# A nanobody against a Trichonephila DEK C-terminal domain-containing protein

The starting design is a nanobody (VHH) modelled against a largely helical surface of a DEK C-terminal domain-containing protein from Trichonephila.

Target sequence, possibly a single domain of the protein: MYKNALKEDLIRVVEELDGTVESSDTVAKLKTKIEKSSTFESDADFVKTLIKNYIDERVSRNERQATLEKQKIELAKLQLAQLEK

Starting nanobody: DVQLVESGGGLVQPGGSLRLSCAASGRTLSTLNMGWFRQAPGKEREFIGAILKRSGFTYYALSEKGRFTISRDNSKNTLYLQMNSLRPEDTAVYYCAAHERVPSTKSSAYDYWGQGTLVTVSS

Co-folded model of the target and the binder:
């Protein structure tokens, strides 16, 4: 259920389940809050899907950022080449 | 106070598509967990899927096998259900529902209900 989950993903899941997240919460504590939620008790597959959705959103966001950084580098290379003329 | 009004139901051929709308008033959709349910004659109300208030993520009952899609348009305060590859067994009254509490697949968790819109799938 938590494969590839980061702490940030678990925080977002706890917040969606109307849980309170404290700055001192460990990964273990966050998992406990998720597993004690009423949504998890009534429909564990719902919560598993929610975790996956937050992981996938984070991965997609990181891929978009990496693409943007690559494009910035290419633009800078072209601009530098123009100045060398 | 939240009011929900479904529309877009009607008669459609097997294999066809239909989009249902649920216009909300009284509250913005981003403050509500919302879902779609349906009830065929003589059967219990069945969960179709939900859209979550915080994330906007969707969750579907496995029985739909990817035929139905839930979306929302916050600028129009409207929830949608896109239904594709319709079958006669999809014939039912379709309801949108909302509540402020934790995400749920149970009809008992939903406080606000529309009047329903009839979808008939028949040749």
């Amino acid at each position: 259920m938590y494969k590839n989950a980061l702490k940030e993903d678990l925080i977002r899941v706890v917040e969606e389940l109307d849980g309170t997240v404290e700055s001192s919460d460990t990964v273990a504590k966050l998992k406990t809050k998720i597993e004690k939620s009423s949504t998890f008790e009534s429909d564990a597959d719902f919560v598993k899907t929610l975790i996956k959705n937050y992981i996938d959103e984070r991965v997609s966001r990181n891929e978009r950022q990496a693409t943007l950084e690559k494009q910035k580098i290419e633009l800078a290379k072209l601009q530098l080449a123009q100045l060398e003329k | 106070d939240v009011q929900l009004v479904e529309s877009g139901g009607g008669l459609v051929q097997p294999g066809g598509s239909l989009r249902l709308s649920c216009a909300a008033s009284g509250r913005t959709l981003s403050t509500l967990n919302m879902g779609w349910f349906r009830q065929a004659p003589g059967k219990e109300r069945e969960f179709i899927g939900a859209i979550l208030k915080r994330s906007g993520f969707t969750y579907y009952a496995l029985s739909e096998k990817g035929r139905f899609t839930i979306s929302r348009d916050n600028s129009k305060n409207t929830l949608y259900l896109q239904m594709n590859s319709l079958r006669p067994e999809d014939t039912a009254v379709y309801y949108c529902a909302a509540h402020e509490r934790v995400p749920s697949t149970k009809s008992s968790a939903y406080d606000y209900w529309g009047q329903g819109t009839l979808v008939t799938v028949s040749s």

Residues are numbered sequentially along each chain, not by an antibody scheme. Two binder loops form the interface. In CDR2, Leu52, Phe57 and Tyr59 lie along the target helix spanning Asp45 to Tyr54, while Lys53, Arg54 and Ser55 meet the target's acidic Glu15, Glu16 and Asp18. In CDR3, Val102 rests against target Asp18, and Pro103 and Thr105 converge on target Phe46.

All structures and binding effects here are computed rather than measured, and may be mistaken. Each variant is made from, and compared with, the best design so far, called the incumbent.

## 1. T105K

With T105K in CDR3, the modelled interface deteriorates. Threonine hydrogen-bonds to target Asp43 and lies against target Phe46, whereas the lysine variant cannot be placed reliably. Although its charge complements aspartate, lysine may be too long for this spot. The starting design remains the incumbent.

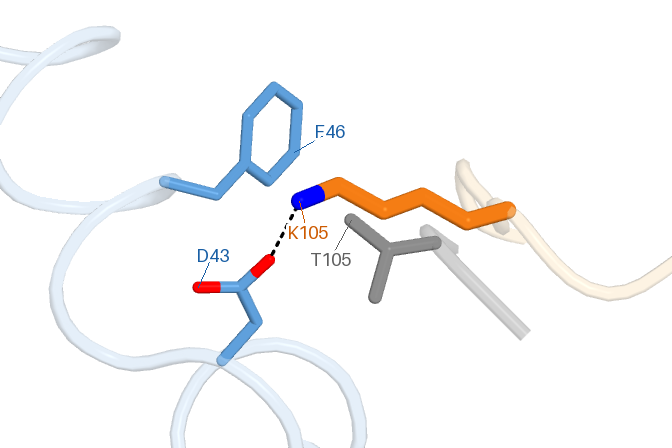
T105K beside target Asp43 and Phe46, with the old side chain gray, the new one orange and target residues blue. Each close-up shows one of several predicted models, with close polar atoms joined by dashes; only those that persist from model to model count as bonds in the text.

## 2. Y59D

The CDR2 swap Y59D makes the modelled interface deteriorate, so tyrosine stays. Its ring covers target Asp45, Phe46 and Thr49, and with aspartate no dependable arrangement emerges. Losing that broad surface while bringing negative charge to an acidic region is a plausible cause.

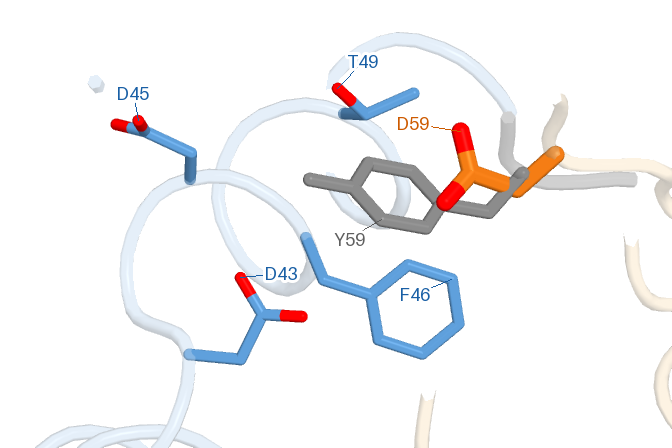
Y59D with target Asp43, Asp45, Phe46 and Thr49.

## 3. R54I

With R54I in CDR2, the modelled interface improves, and this variant becomes the incumbent. Arginine lies against target Glu15 and Glu16 and hydrogen-bonds to the Glu15 backbone. Isoleucine keeps only the Glu16 packing and the bond from its own backbone to Glu16. Binder Lys53 also loses its salt bridge to target Asp18. These losses do not explain the gain, but suggest that those polar contacts are dispensable.

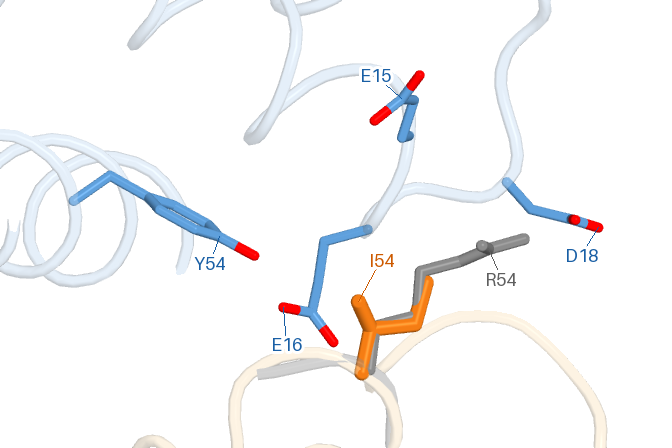
R54I among target Glu15, Glu16, Asp18 and Tyr54.

## 4. F57N

F57N, in CDR2, causes the modelled interface to deteriorate sharply and is set aside. In the incumbent, phenylalanine spreads over target Leu50, Asn53, Tyr54 and Glu57. The asparagine variant finds no convincing fit, probably because a small polar amide cannot cover this stretch of helix.

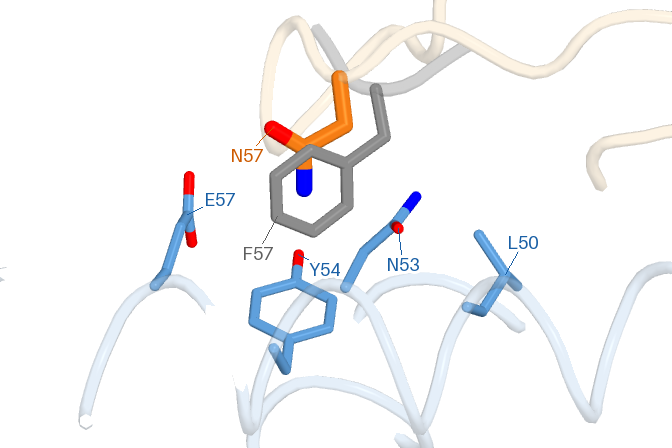
F57N facing target Leu50, Asn53, Tyr54 and Glu57.

## 5. F57I

Under F57I, the modelled interface again deteriorates sharply, and Phe57 is retained. The ring's packing along the target helix gives way to an uncertain placement. Since isoleucine is also nonpolar, the position appears to need aromatic size or flatness as well as hydrophobicity.

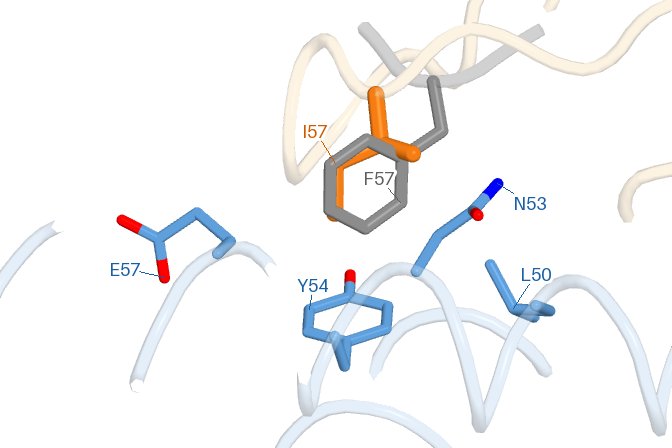
F57I facing target Leu50, Asn53, Tyr54 and Glu57.

## 6. H99N

The CDR3 swap H99N improves the modelled interface and is carried forward. Neither histidine nor asparagine makes lasting contact with the target, but binder Tyr59 gains a hydrogen bond to target Asp43. The benefit is presumably indirect, perhaps through a change in how CDR3 settles.

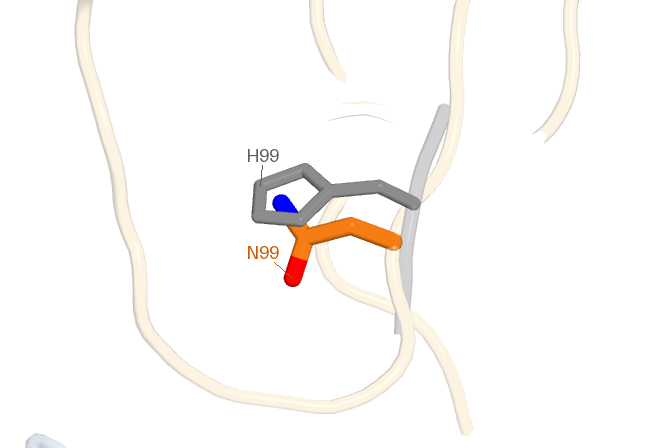
H99N, with no target residue near enough to be drawn.

## 7. S108E

S108E, also in CDR3, leaves the modelled interface essentially unchanged and is not adopted. Neither side chain engages the target consistently, which may be why an extra negative charge is tolerated.

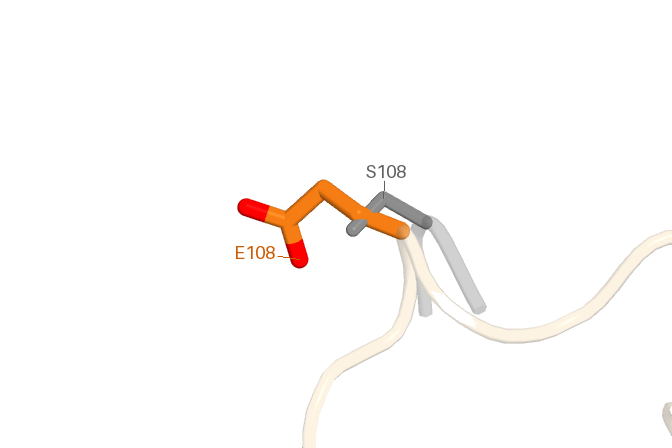
S108E, with no target residue within drawing range.

## 8. S55G

When CDR2 takes S55G, the modelled interface deteriorates severely, and the incumbent stands. Serine hydrogen-bonds to target Glu16 through both backbone and side chain, and rests against target Tyr54. The glycine variant has no trustworthy docking geometry. Loss of the hydroxyl and a more flexible loop could both contribute.

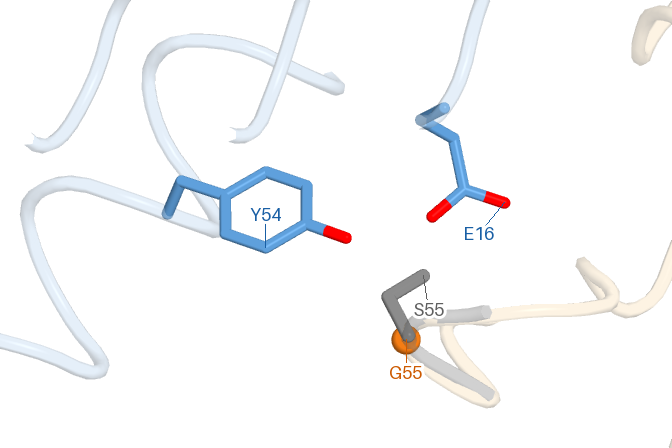
S55G beside target Glu16 and Tyr54.

## 9. S104T

After S104T in CDR3, the modelled interface is much the same, so serine stays. Both residues merely graze target Phe46, and the added methyl group seems to find nothing useful to cover.

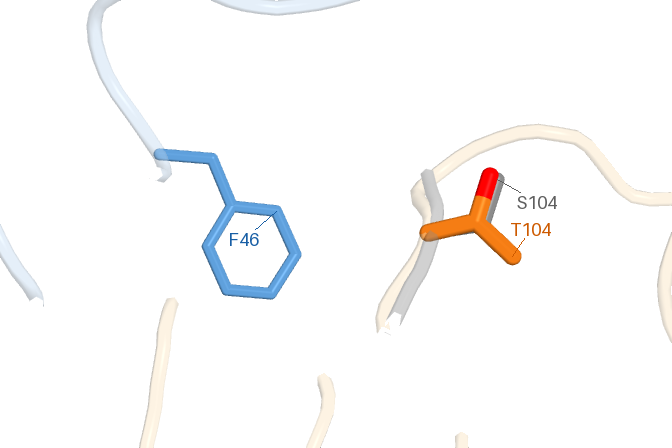
S104T near target Phe46.

## 10. P103A

With P103A in CDR3, the modelled interface deteriorates, and proline is kept. Proline nestles against target Leu17 and Phe46, its backbone hydrogen-bonded to target Thr39; alanine only brushes Thr39 and Phe46. Binder Val102 and Thr105 gain contacts, but binder Tyr59 loses its bond to target Asp43 and its packing against Asp45. The proline ring may help seat both loops.

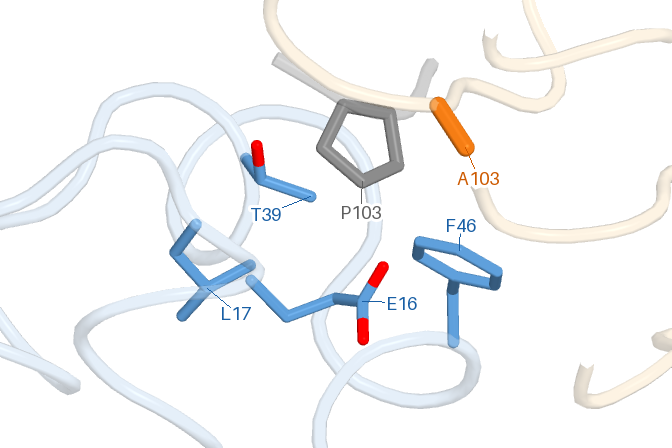
P103A among target Glu16, Leu17, Thr39 and Phe46.

## 11. R101K

The CDR3 swap R101K makes no appreciable difference to the modelled interface and is dropped. Lysine lies against target Asp18, which arginine only skims. The positive charge is conserved, and the closer contact apparently adds little.

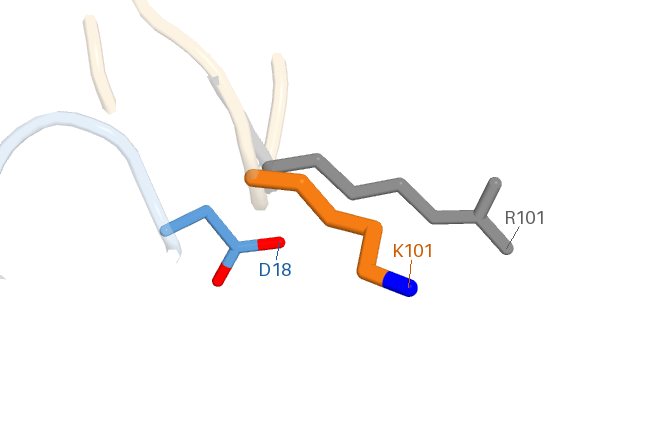
R101K next to target Asp18.

## 12. V102A

With V102A in CDR3, the modelled interface improves, giving a new incumbent. Valine makes only glancing contact with target Leu17, Asp18, Ser38 and Thr39, whereas alanine settles against Leu17. Binder Thr105 also gains hydrogen bonds with target Ser42. The smaller side chain probably lets the loop sit more snugly.

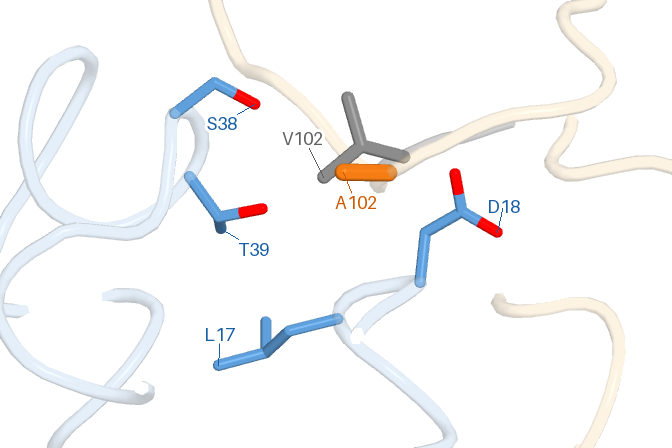
V102A with target Leu17, Asp18, Ser38 and Thr39.

## 13. P103A

Repeated beside binder Ala102, P103A still makes the modelled interface deteriorate and is not kept. This time alanine preserves the bond to target Thr39 and the packing against Phe46, and adds a main-chain hydrogen bond with target Glu16. However, it loses target Leu17, and binder Tyr59 lets go of target Asp43 and Asp45. These losses seem to outweigh the gains.

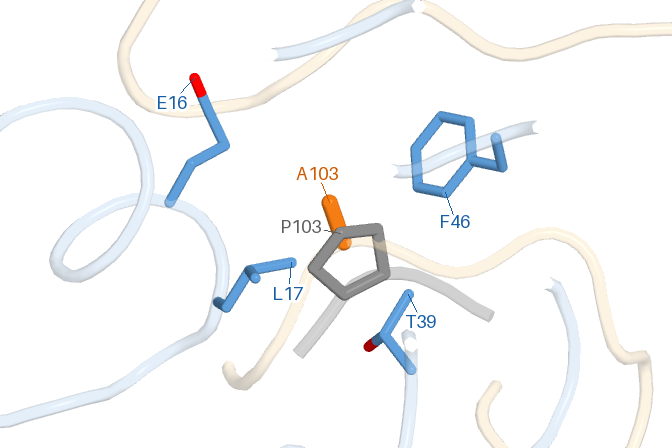
P103A beside target Glu16, Leu17, Thr39 and Phe46.

## 14. P103V

P103V leads the modelled interface to deteriorate steeply, leaving the incumbent in place. Valine holds target Thr39 and Phe46 but not Leu17. Changes reach CDR2, where Leu52 parts from target Phe46, Phe57 trades target Leu50 for Glu57, and Tyr59 loses its bond to target Asp43. A branched side chain may shift the whole binder.

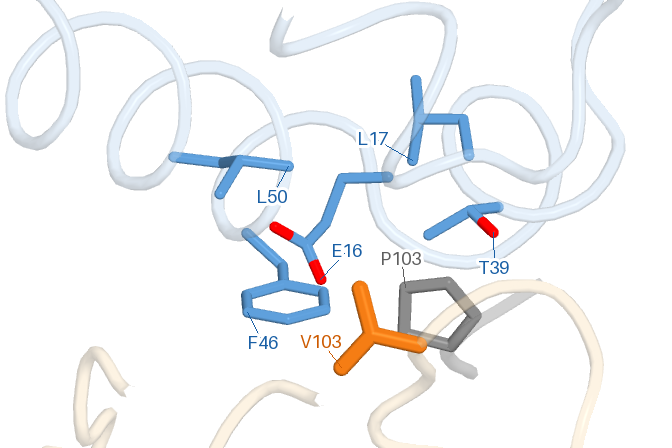
P103V among target Glu16, Leu17, Thr39, Phe46 and Leu50.

## 15. K106N

With K106N in CDR3, the modelled interface holds about level, and lysine remains. Lysine leans on target Ser42, which asparagine scarcely reaches, so this side-chain contact appears to matter little.

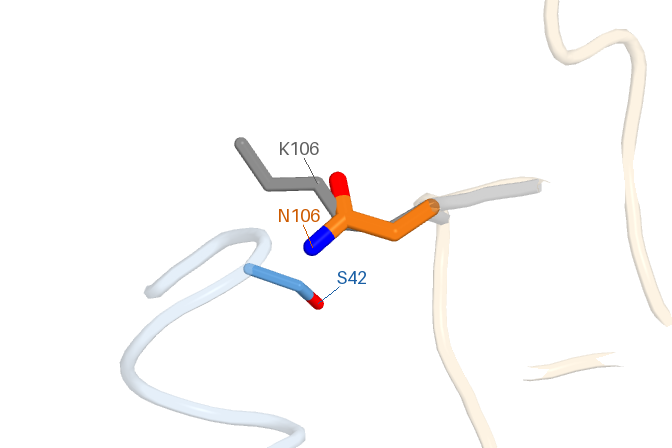
K106N near target Ser42.

## 16. Y59F

Following Y59F in CDR2, the modelled interface deteriorates, and the swap is discarded. In the incumbent, tyrosine hydrogen-bonds to target Asp43 and the Phe46 backbone while covering Asp43, Asp45, Phe46 and Thr49. Phenylalanine lies against target Phe46, Thr49 and Leu50 without those bonds. Binder Thr105 also exchanges its bonds with target Ser42 for a bond to Asp43. The tyrosine hydroxyl probably fixes the ring's position.

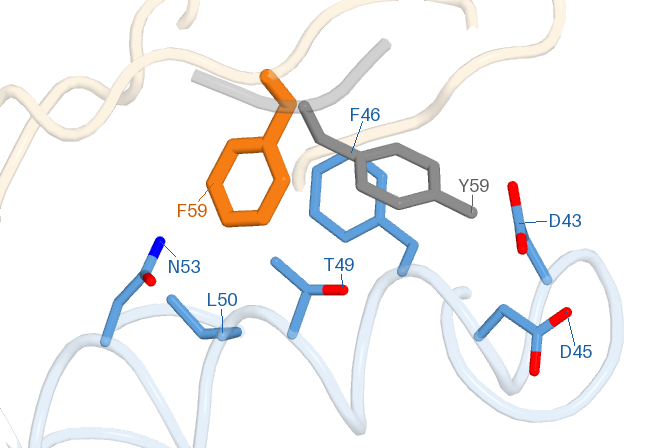
Y59F with target Asp43, Asp45, Phe46, Thr49, Leu50 and Asn53.

## 17. Y59T

Y59T likewise makes the modelled interface deteriorate, so Tyr59 stays. Of tyrosine's contacts, threonine keeps only packing against target Phe46, and binder Thr105 again loses its bonds with target Ser42. A hydroxyl on so short a side chain seemingly cannot reach the same partners.

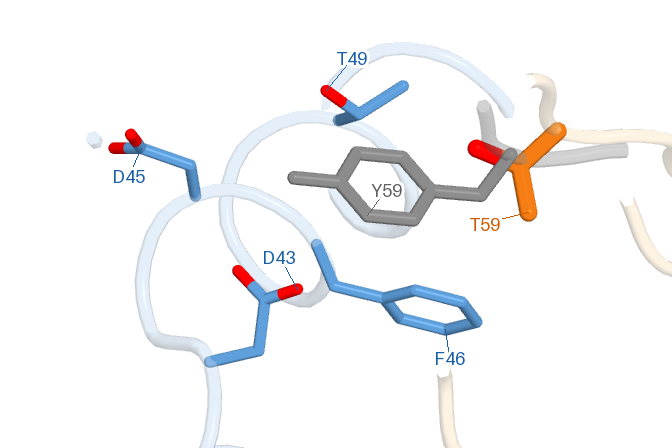
Y59T beside target Asp43, Asp45, Phe46 and Thr49.

## 18. P103K

With P103K in CDR3, the modelled interface deteriorates greatly, and the incumbent is unchanged. Proline's fit against target Leu17, Thr39 and Phe46 gives way to an unresolved binding mode. A long, charged side chain is probably ill suited to this mostly nonpolar niche.

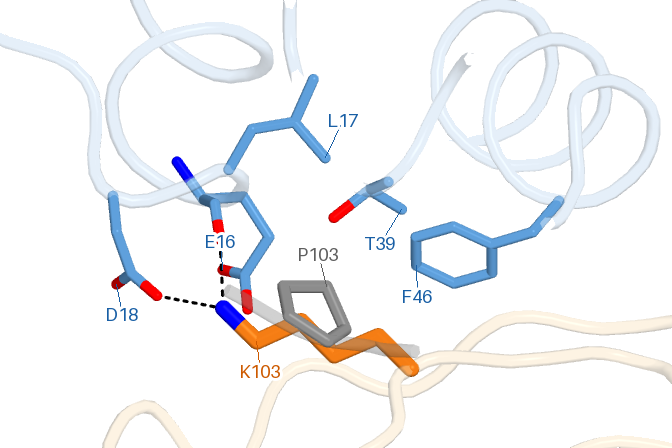
P103K among target Glu16, Leu17, Asp18, Thr39 and Phe46.

## The best design and what the target wants

The best design carries R54I/H99N/V102A. Its modelled interface is predicted with confidence and improves greatly on that of the start.

Final nanobody: DVQLVESGGGLVQPGGSLRLSCAASGRTLSTLNMGWFRQAPGKEREFIGAILKISGFTYYALSEKGRFTISRDNSKNTLYLQMNSLRPEDTAVYYCAANERAPSTKSSAYDYWGQGTLVTVSS

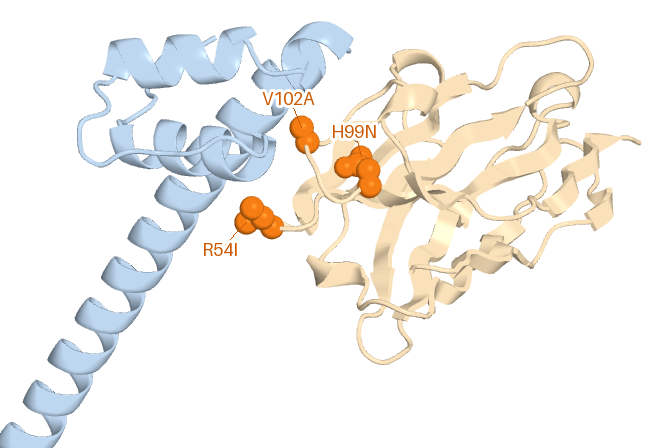
The whole final complex, with the target pale blue, the binder pale orange and the side chains changed by R54I/H99N/V102A as orange spheres.

The predictions favor a binder that covers the target's Leu17, Phe46, Leu50 and Tyr54 and hydrogen-bonds to the surrounding Glu16, Thr39, Ser42 and Asp43. In CDR2, this means a small hydroxyl-bearing serine at 55, an aromatic ring at 57, and both the ring and hydroxyl of tyrosine at 59. Binder Leu52 adds packing, though it is never varied. In CDR3, proline at 103 outperforms alanine, valine and lysine, and threonine at 105 is preferred to lysine.

Around this core, the predictions favor isoleucine over arginine at binder position 54, asparagine over histidine at 99, and alanine over valine at 102. The swaps tried at 101, 104, 106 and 108 make little difference.

For predicted binding, the changes to avoid are stripping the aromatic rings, replacing the proline and putting glycine at 55. Nor should the target's acidity alone be a reason to add positive charge: at the positions tested, close fit and well-placed hydrogen bonds appear to count for more.